The starting design was an 84-residue minibinder, a small protein built largely of β-strands, modelled against a possible GlcG protein from Actinomycetes (the sequence used may be only one domain of it). Both the structures and the outcomes below were computed, not measured, so experiments could disagree with them.

Target, possible GlcG protein: MQNVTITKQSISADAAKRAIEAGEAEAARLGLAASIAILDESGILKALSRMDNSLLSGIQVSQDKAYSSVATQLPTSAWIGVTSASKDFELGLFSIDRICPISGGVPIVLEGRVIGAVGVSGGMPDQDEQIANAAAAVLAS

Starting minibinder: SRLAREEFNLDGRRFVVFAFVKDDEPMAFVIFKDDDGEYEAVPLRAEILSRDGDRVTVEVLGEVDDDDDVERAVRRGTTLTVER

Co-folded model of the target and the binder:
Amino acid sequence: MQNVTITKQSISADAAKRAIEAGEAEAARLGLAASIAILDESGILKALSRMDNSLLSGIQVSQDKAYSSVATQLPTSAWIGVTSASKDFELGLFSIDRICPISGGVPIVLEGRVIGAVGVSGGMPDQDEQIANAAAAVLAS
Amino acid sequence: SRLAREEFNLDGRRFVVFAFVKDDEPMAFVIFKDDDGEYEAVPLRAEILSRDGDRVTVEVLGEVDDDDDVERAVRRGTTLTVER
């Protein structure tokens, strides 16, 4: 029997809301206003929070970070070594659409499977990742 | 997307190999966590093995820099299919 379909797990709307709320709380704790994007396992936008006073650039950047994370199944911070390793790799990486190697994108993992990703833009890259990790962590229980 | 991905496991550690082709030049690297939990990236030598329409097969020939964990986790001769 040939299988013409597959089954995948994808983040629910309710889970995306919970992730956003956790990310907003962490941003507020840090004194930051951010854009927080949740993409599903296929890289499609599921939810977006644009906190008051966040920068306009964060709207698209948060989505690009989340996309990079779900597409590679790695946090965007994992790519720092690639851009440092050689200029040819750095230039080649920029030729791939929607890959953003700036920290602040993290996969949402449930039982070893990537079900979506969080992307955050609004603070310094490490703060963005801290917010993204807080958002993703609410779903790990 | 034109980024190919393969994942290897060595002693419970993930080693994720990525490959792409730019201007007919294959590029590859592996990303993994070191013993301190920090992500590390190691460039890999690669060549185009074959082309079939929009699909390009890239063969990993070894690491650019010596790394014992990479050498054990990512076998020479590993191939990835990159779609153009």

In the model, one face of the binder's sheet lay across helices and loops of the target. The binder's Phe18, Phe29 and Ile31 gathered around the target's Trp79, with Leu74, Ala78 and Val82 close by. On one side, the binder's Leu3, Phe20 and Lys22 reached toward the target's Gly92 and Ile96. On another, its Tyr39, Ala41 and Pro43 covered a stretch from Leu74 to Phe89. The binder's Arg5 and Arg14 added hydrogen bonds to the target's backbone at Thr72 and Gln73. Each step below changed one or two binder residues in the best design so far, called the incumbent.

Step 1 combined two swaps, Leu3→Lys in a loop and Phe20→Arg on strand 2. Leu3 had rested on the target's Trp79 and Ile96, and Phe20 on Gly92 and Ile96. The pair was predicted to be severely harmful, and the incumbent stayed. The model no longer placed the binder with confidence, so no new contacts could be read. A likely reason is that two positive charges replaced two greasy side chains on a mostly nonpolar patch; the shares of the two swaps can't be separated.

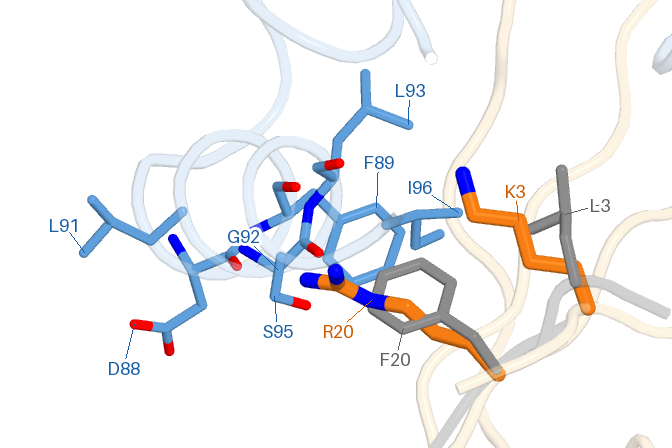
Leu3→Lys and Phe20→Arg near the target's Gly92, Leu93 and Ile96, with the old side chains gray, the new ones orange and the target's residues blue. In every panel, a dashed line is a polar contact in that particular model; the text follows the consensus of the predictions, so the two can differ.

Step 2 was Leu61→Thr on strand 5, where the leucine had no lasting contact with the target. The swap was predicted to be harmless, and the incumbent was kept. Threonine made no lasting contact either, which fits a position away from the interface.

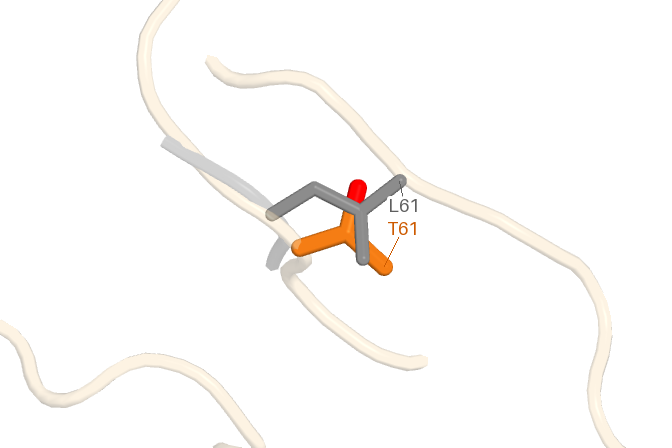
Leu61→Thr, with no target residue close enough to be drawn.

Step 3 took Ile31→Leu, on strand 3. The isoleucine sat in the middle of the interface, against the target's Leu74, Ala78, Trp79 and Val82. The swap was predicted to destabilize the complex, so Ile31 remained. No trustworthy placement came out of the model. Leucine is just as greasy and about as large, so the difference in shape may have mattered here.

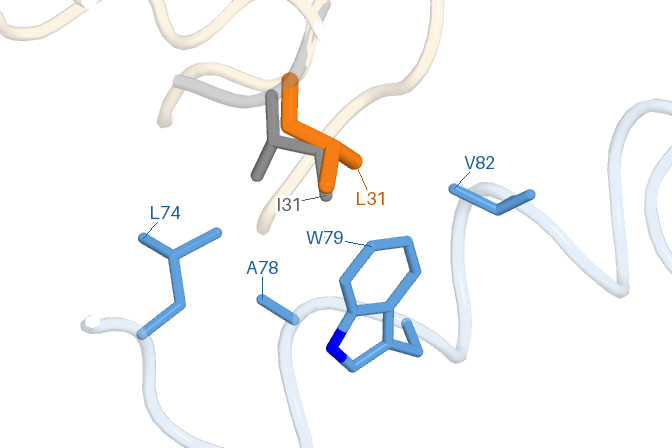
Ile31→Leu beside the target's Leu74, Ala78, Trp79 and Val82.

Step 4 tried Met27→Lys, also on strand 3, where methionine had touched the target's Asp88 and Phe89. Little change in affinity was expected, and the incumbent held. Lysine formed a salt bridge with Asp88 and still lay against Phe89. The new charge pairing perhaps did no more than make up for the lost greasy contact.

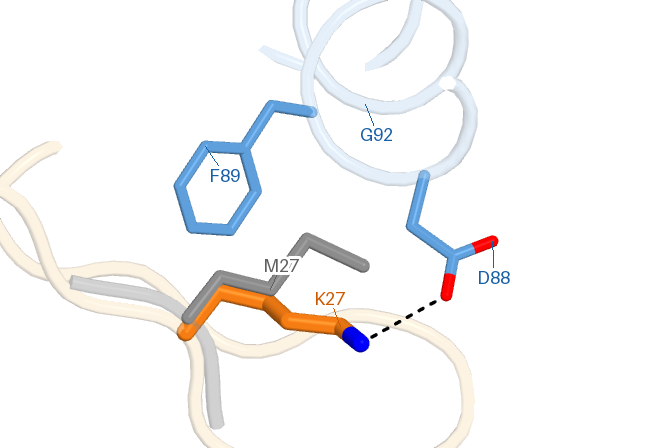
Met27→Lys near the target's Asp88, Phe89 and Gly92.

Step 5 was Lys22→Arg on strand 2. Lysine had rested on the target's Gly92. The swap was predicted to be harmless, without displacing the incumbent. Arginine leaned on Leu91 instead, so one positively charged side chain had replaced another, with a single contact in each case.

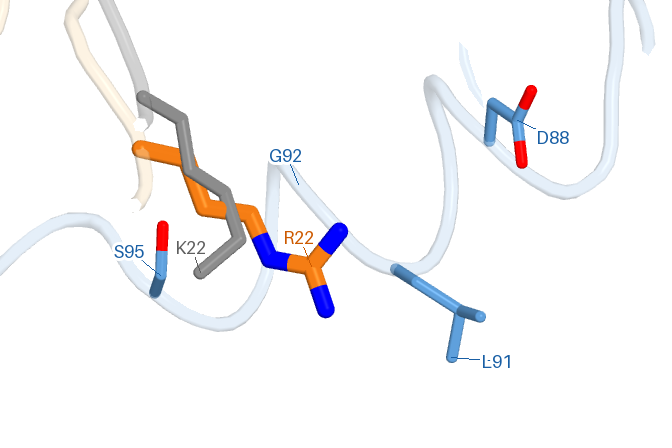
Lys22→Arg near the target's Asp88, Leu91, Gly92 and Ser95.

Step 6 returned to position 31 with Ile31→Trp, putting a much larger aromatic side chain where isoleucine touched Leu74, Ala78, Trp79 and Val82 of the target. It was expected to reduce affinity, and isoleucine stayed. Again the binder could not be placed confidently. Together with the leucine result, this suggests a spot that is sensitive to side-chain shape as well as size.

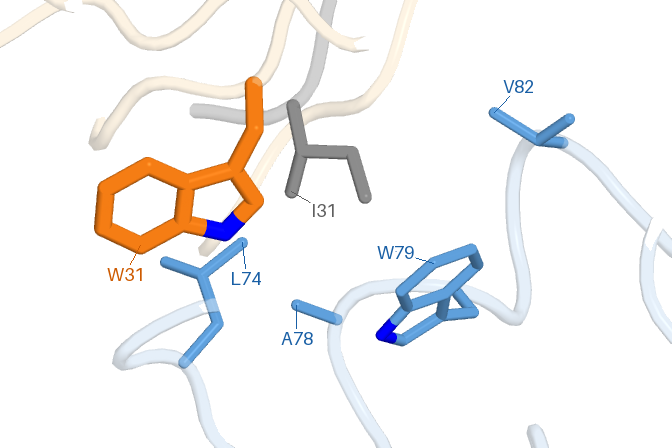
Ile31→Trp beside the target's Leu74, Ala78, Trp79 and Val82.

Step 7 was Asp67→Asn, in a loop that did not steadily touch the target. The loss of one negative charge was predicted to be harmless, and the incumbent went on unchanged. Asparagine found no steady contact either.

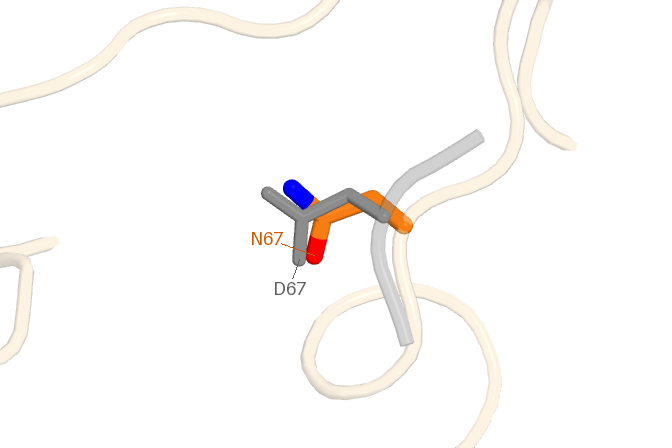
Asp67→Asn, with no target residue close enough to be drawn.

Step 8 paired Arg14→Gln with Phe20→Ala, both on strand 2. Arg14 had hydrogen-bonded to the target's backbone at Gln73, while Phe20 had covered Gly92 and Ile96. The pair was predicted to be about neutral, so neither swap was carried forward. Gln14 made no steady contact, and Ala20 only grazed Leu93. Several neighboring contacts also went, though the binder's Arg2 gained a hydrogen bond to the backbone of Ile96. So much lost contact would suggest a weaker complex, and the contacts don't explain why none was predicted.

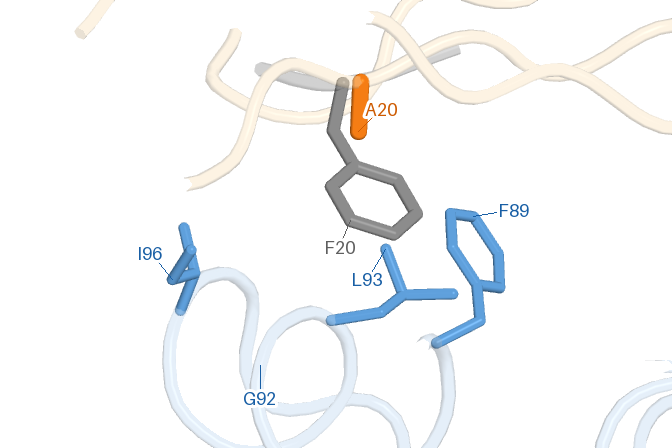
Phe20→Ala near the target's Phe89, Gly92, Leu93 and Ile96.

Step 9 was Tyr39→Phe on strand 4, which removed only a hydroxyl group. Tyrosine had lain against the target's Leu74, Pro75 and Ala78. The swap was predicted to be harmless, and the incumbent stood. Phenylalanine touched the same three residues, so the ring probably did most of the work.

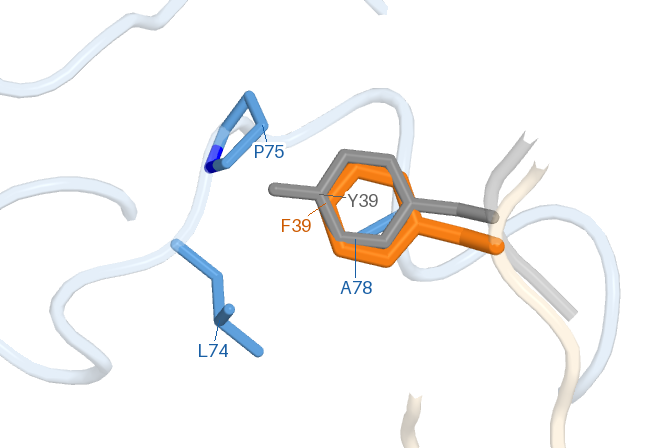
Tyr39→Phe beside the target's Leu74, Pro75 and Ala78.

Step 10 came back to position 22 with Lys22→Tyr; the lysine had touched only Gly92 of the target. This swap was predicted to stabilize the complex and became the new incumbent. Tyr22 reached Leu91, Gly92 and Ser95, and the binder's Arg2 now hydrogen-bonded to the backbone of Ser95 and touched Ile96. A broad aromatic ring likely suited this surface better than a charged chain with no partner of opposite charge.

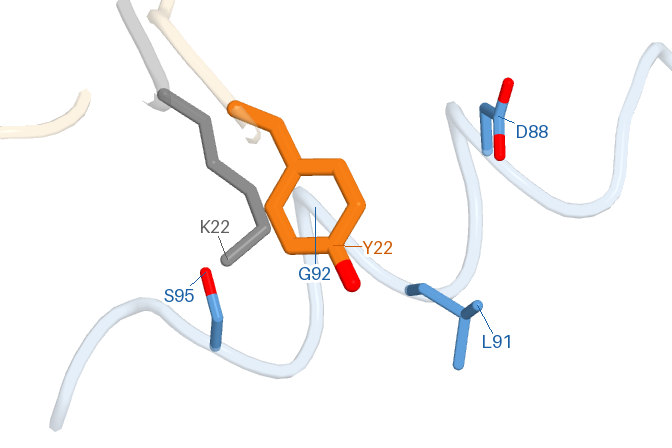
Lys22→Tyr near the target's Asp88, Leu91, Gly92 and Ser95.

Step 11, built on Tyr22, was Phe29→Val on strand 3. The phenylalanine lay against the target's Trp79 and Val82. The smaller side chain was predicted to be helpful, and Val29 was carried forward. It kept both contacts and added Phe89, while Arg14 lost its hydrogen bond at Gln73 and Ile31 its contact with Val82. Valine may have fitted the crowded center better, but the contacts alone don't settle it.

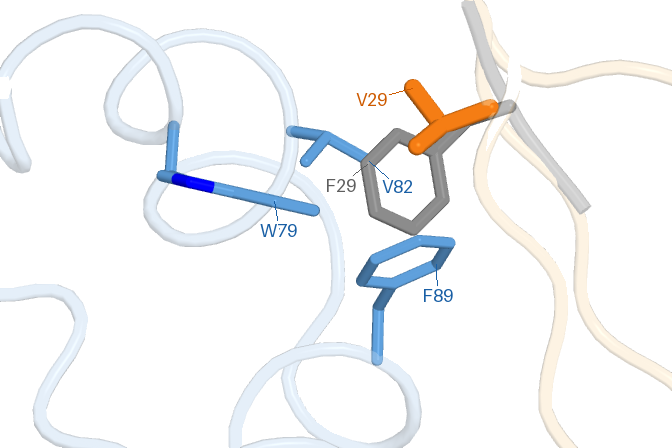
Phe29→Val beside the target's Trp79, Val82 and Phe89.

Step 12 joined Phe20→Leu on strand 2 with Pro43→Phe on strand 4. Phe20 by now touched the target's Phe89, Gly92, Leu93 and Ile96, whereas Pro43 just brushed Val82. The pair was expected to enhance affinity, and both swaps entered the incumbent. Leu20 kept all those contacts except Ile96. Phe43 covered Val82, Ala85, Ser86 and Phe89, a clear gain in greasy contact that may account for much of the result, though the two swaps were never tested apart.

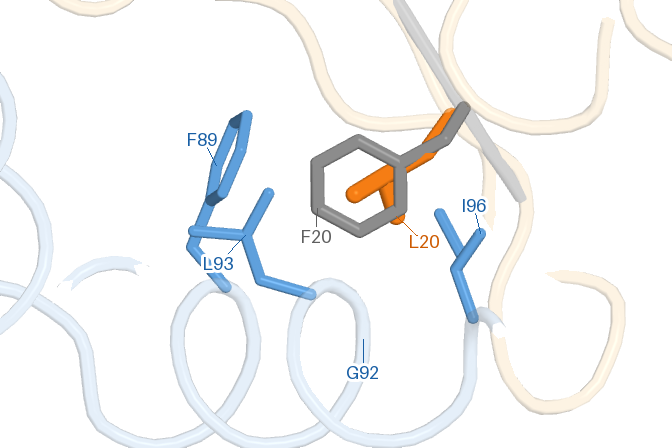
Phe20→Leu near the target's Phe89, Gly92, Leu93 and Ile96.

Step 13 put Arg2→Lys, in the loop before strand 1, together with Val21→Ile on strand 2. Arg2 had hydrogen-bonded to both the backbone and the side chain of the target's Ser95 and touched Ile96; Val21 had no steady contact. The combination was predicted to be harmless, and the incumbent was retained. Lys2 kept only Ile96, and Ile21 touched nothing steadily.

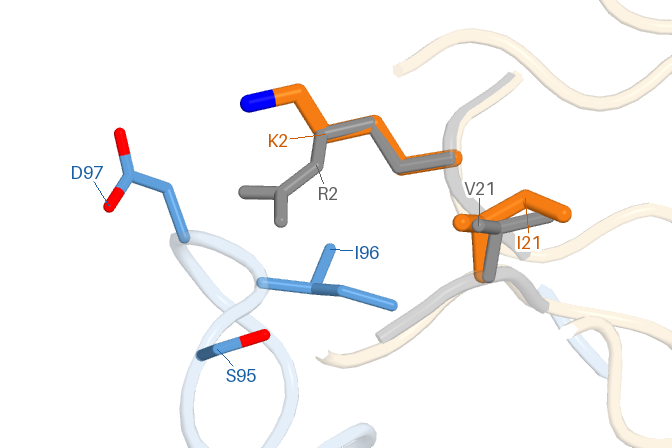
Arg2→Lys and Val21→Ile near the target's Ser95, Ile96 and Asp97.

Step 14 tested Arg2→Lys alone, with the same hydrogen bonds to Ser95 at stake. It too was predicted to leave affinity about where it was, so arginine stayed. Lysine again kept only the contact with Ile96, which suggests that the hydrogen bonds at this edge added little.

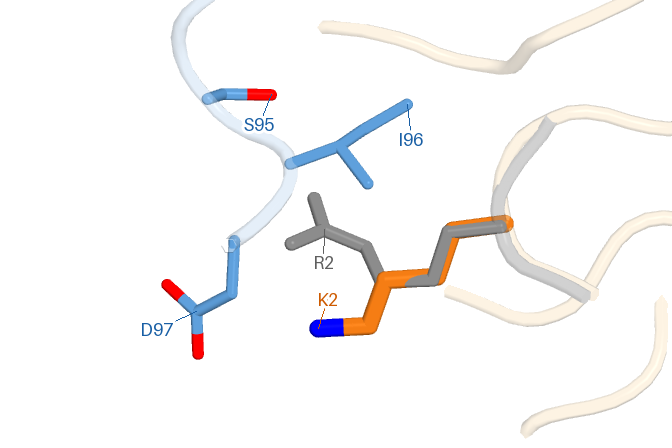
Arg2→Lys near the target's Ser95, Ile96 and Asp97.

Step 15 was Val16→Asn on strand 2. In this incumbent, valine no longer had a steady contact with the target. The polar swap was predicted to be harmless, and valine was kept. Asparagine made only fleeting contact with Thr72 and Leu74, while Arg5 lost its hydrogen bond to the side chain of Gln73.

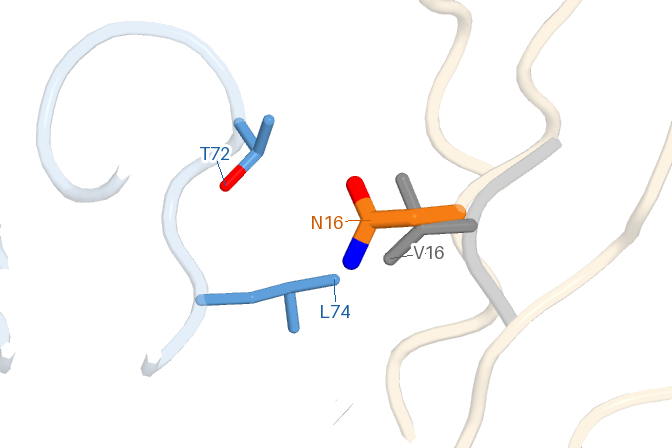
Val16→Asn near the target's Thr72 and Leu74.

Step 16 was Leu49→Val on strand 4, at a position without steady target contact. No real change was expected from trimming this side chain, and the incumbent carried on. Valine did not touch the target steadily either.

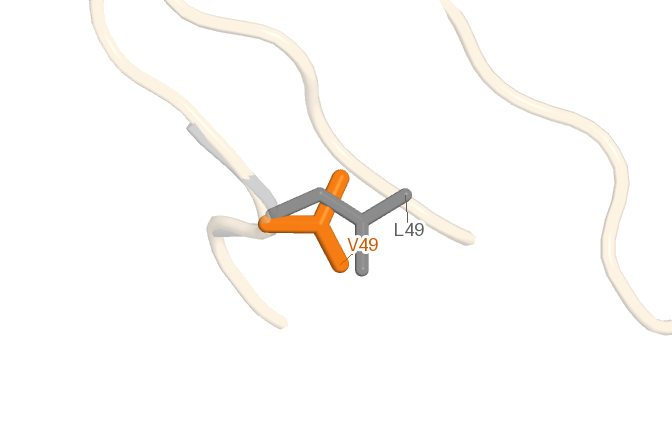
Leu49→Val, with no target residue close enough to be drawn.

Step 17 replaced Arg5→Thr on strand 1. The arginine had hydrogen-bonded to the target's backbone at Thr72 and to the side chain of Gln73, and had lain against both residues. Even so, the swap was predicted to be harmless, and Arg5 remained. Thr5 had no steady contact, so this polar edge seems to have contributed little.

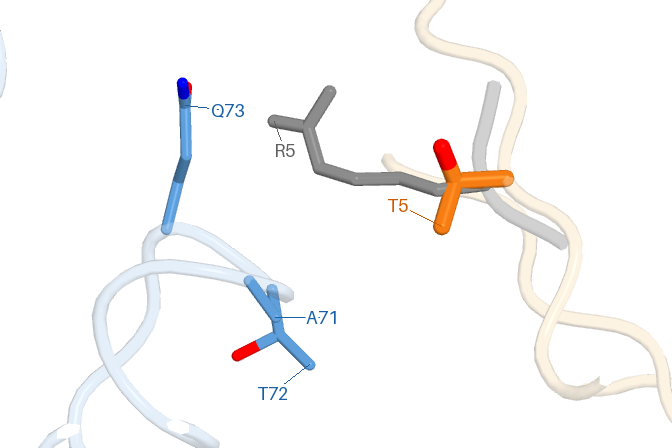
Arg5→Thr near the target's Ala71, Thr72 and Gln73.

Step 18 coupled Arg5→Met with Met27→Arg. Arg5 held the contacts just described, and Met27 touched the target's Asp88 and Phe89. The pair was predicted to be about neutral, leaving the incumbent in place. Met5 kept only Thr72, whereas Arg27 stayed on Phe89 and formed a salt bridge with Asp88. Losses at one edge may have offset gains at the other.

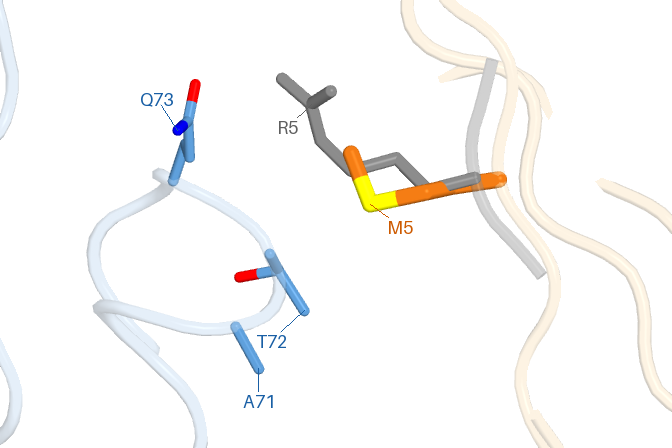
Arg5→Met near the target's Ala71, Thr72 and Gln73.

The best design overall was therefore the one from step 12, carrying Phe20→Leu, Lys22→Tyr, Phe29→Val and Pro43→Phe. It was predicted to be far better than the start, with a confidently modelled interface.

Final minibinder: SRLAREEFNLDGRRFVVFALVYDDEPMAVVIFKDDDGEYEAVFLRAEILSRDGDRVTVEVLGEVDDDDDVERAVRRGTTLTVER

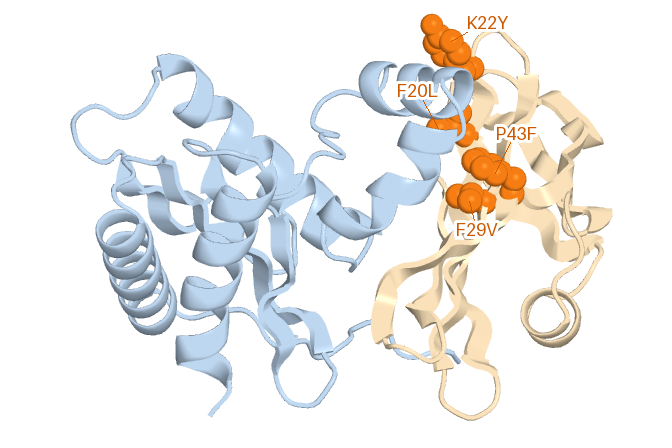
The whole final complex, with the target pale blue, the binder pale orange and the side chains that differ from the start as orange spheres.

For this target, the predictions favor a greasy, well-fitted center around Trp79, Leu74 and Val82. Isoleucine at binder position 31 is the clearest requirement, since both leucine and tryptophan were predicted to be harmful there. Valine is favored over phenylalanine at position 29, and an aromatic ring at 39, with or without its hydroxyl. Tyrosine is favored at position 22, over Leu91, Gly92 and Ser95, where lysine and arginine did no better than each other. Leucine at 20 and phenylalanine at 43 are favored as a pair, and their separate worth is unknown.

The edges look more forgiving. Position 27 accepted lysine, and arginine in a paired swap, but a salt bridge with Asp88 brought no predicted gain. Hydrogen bonds from positions 2 and 5 also appeared dispensable. What the predictions warn against most is placing positive charges at positions 3 and 20 together, and reshaping the side chain at 31.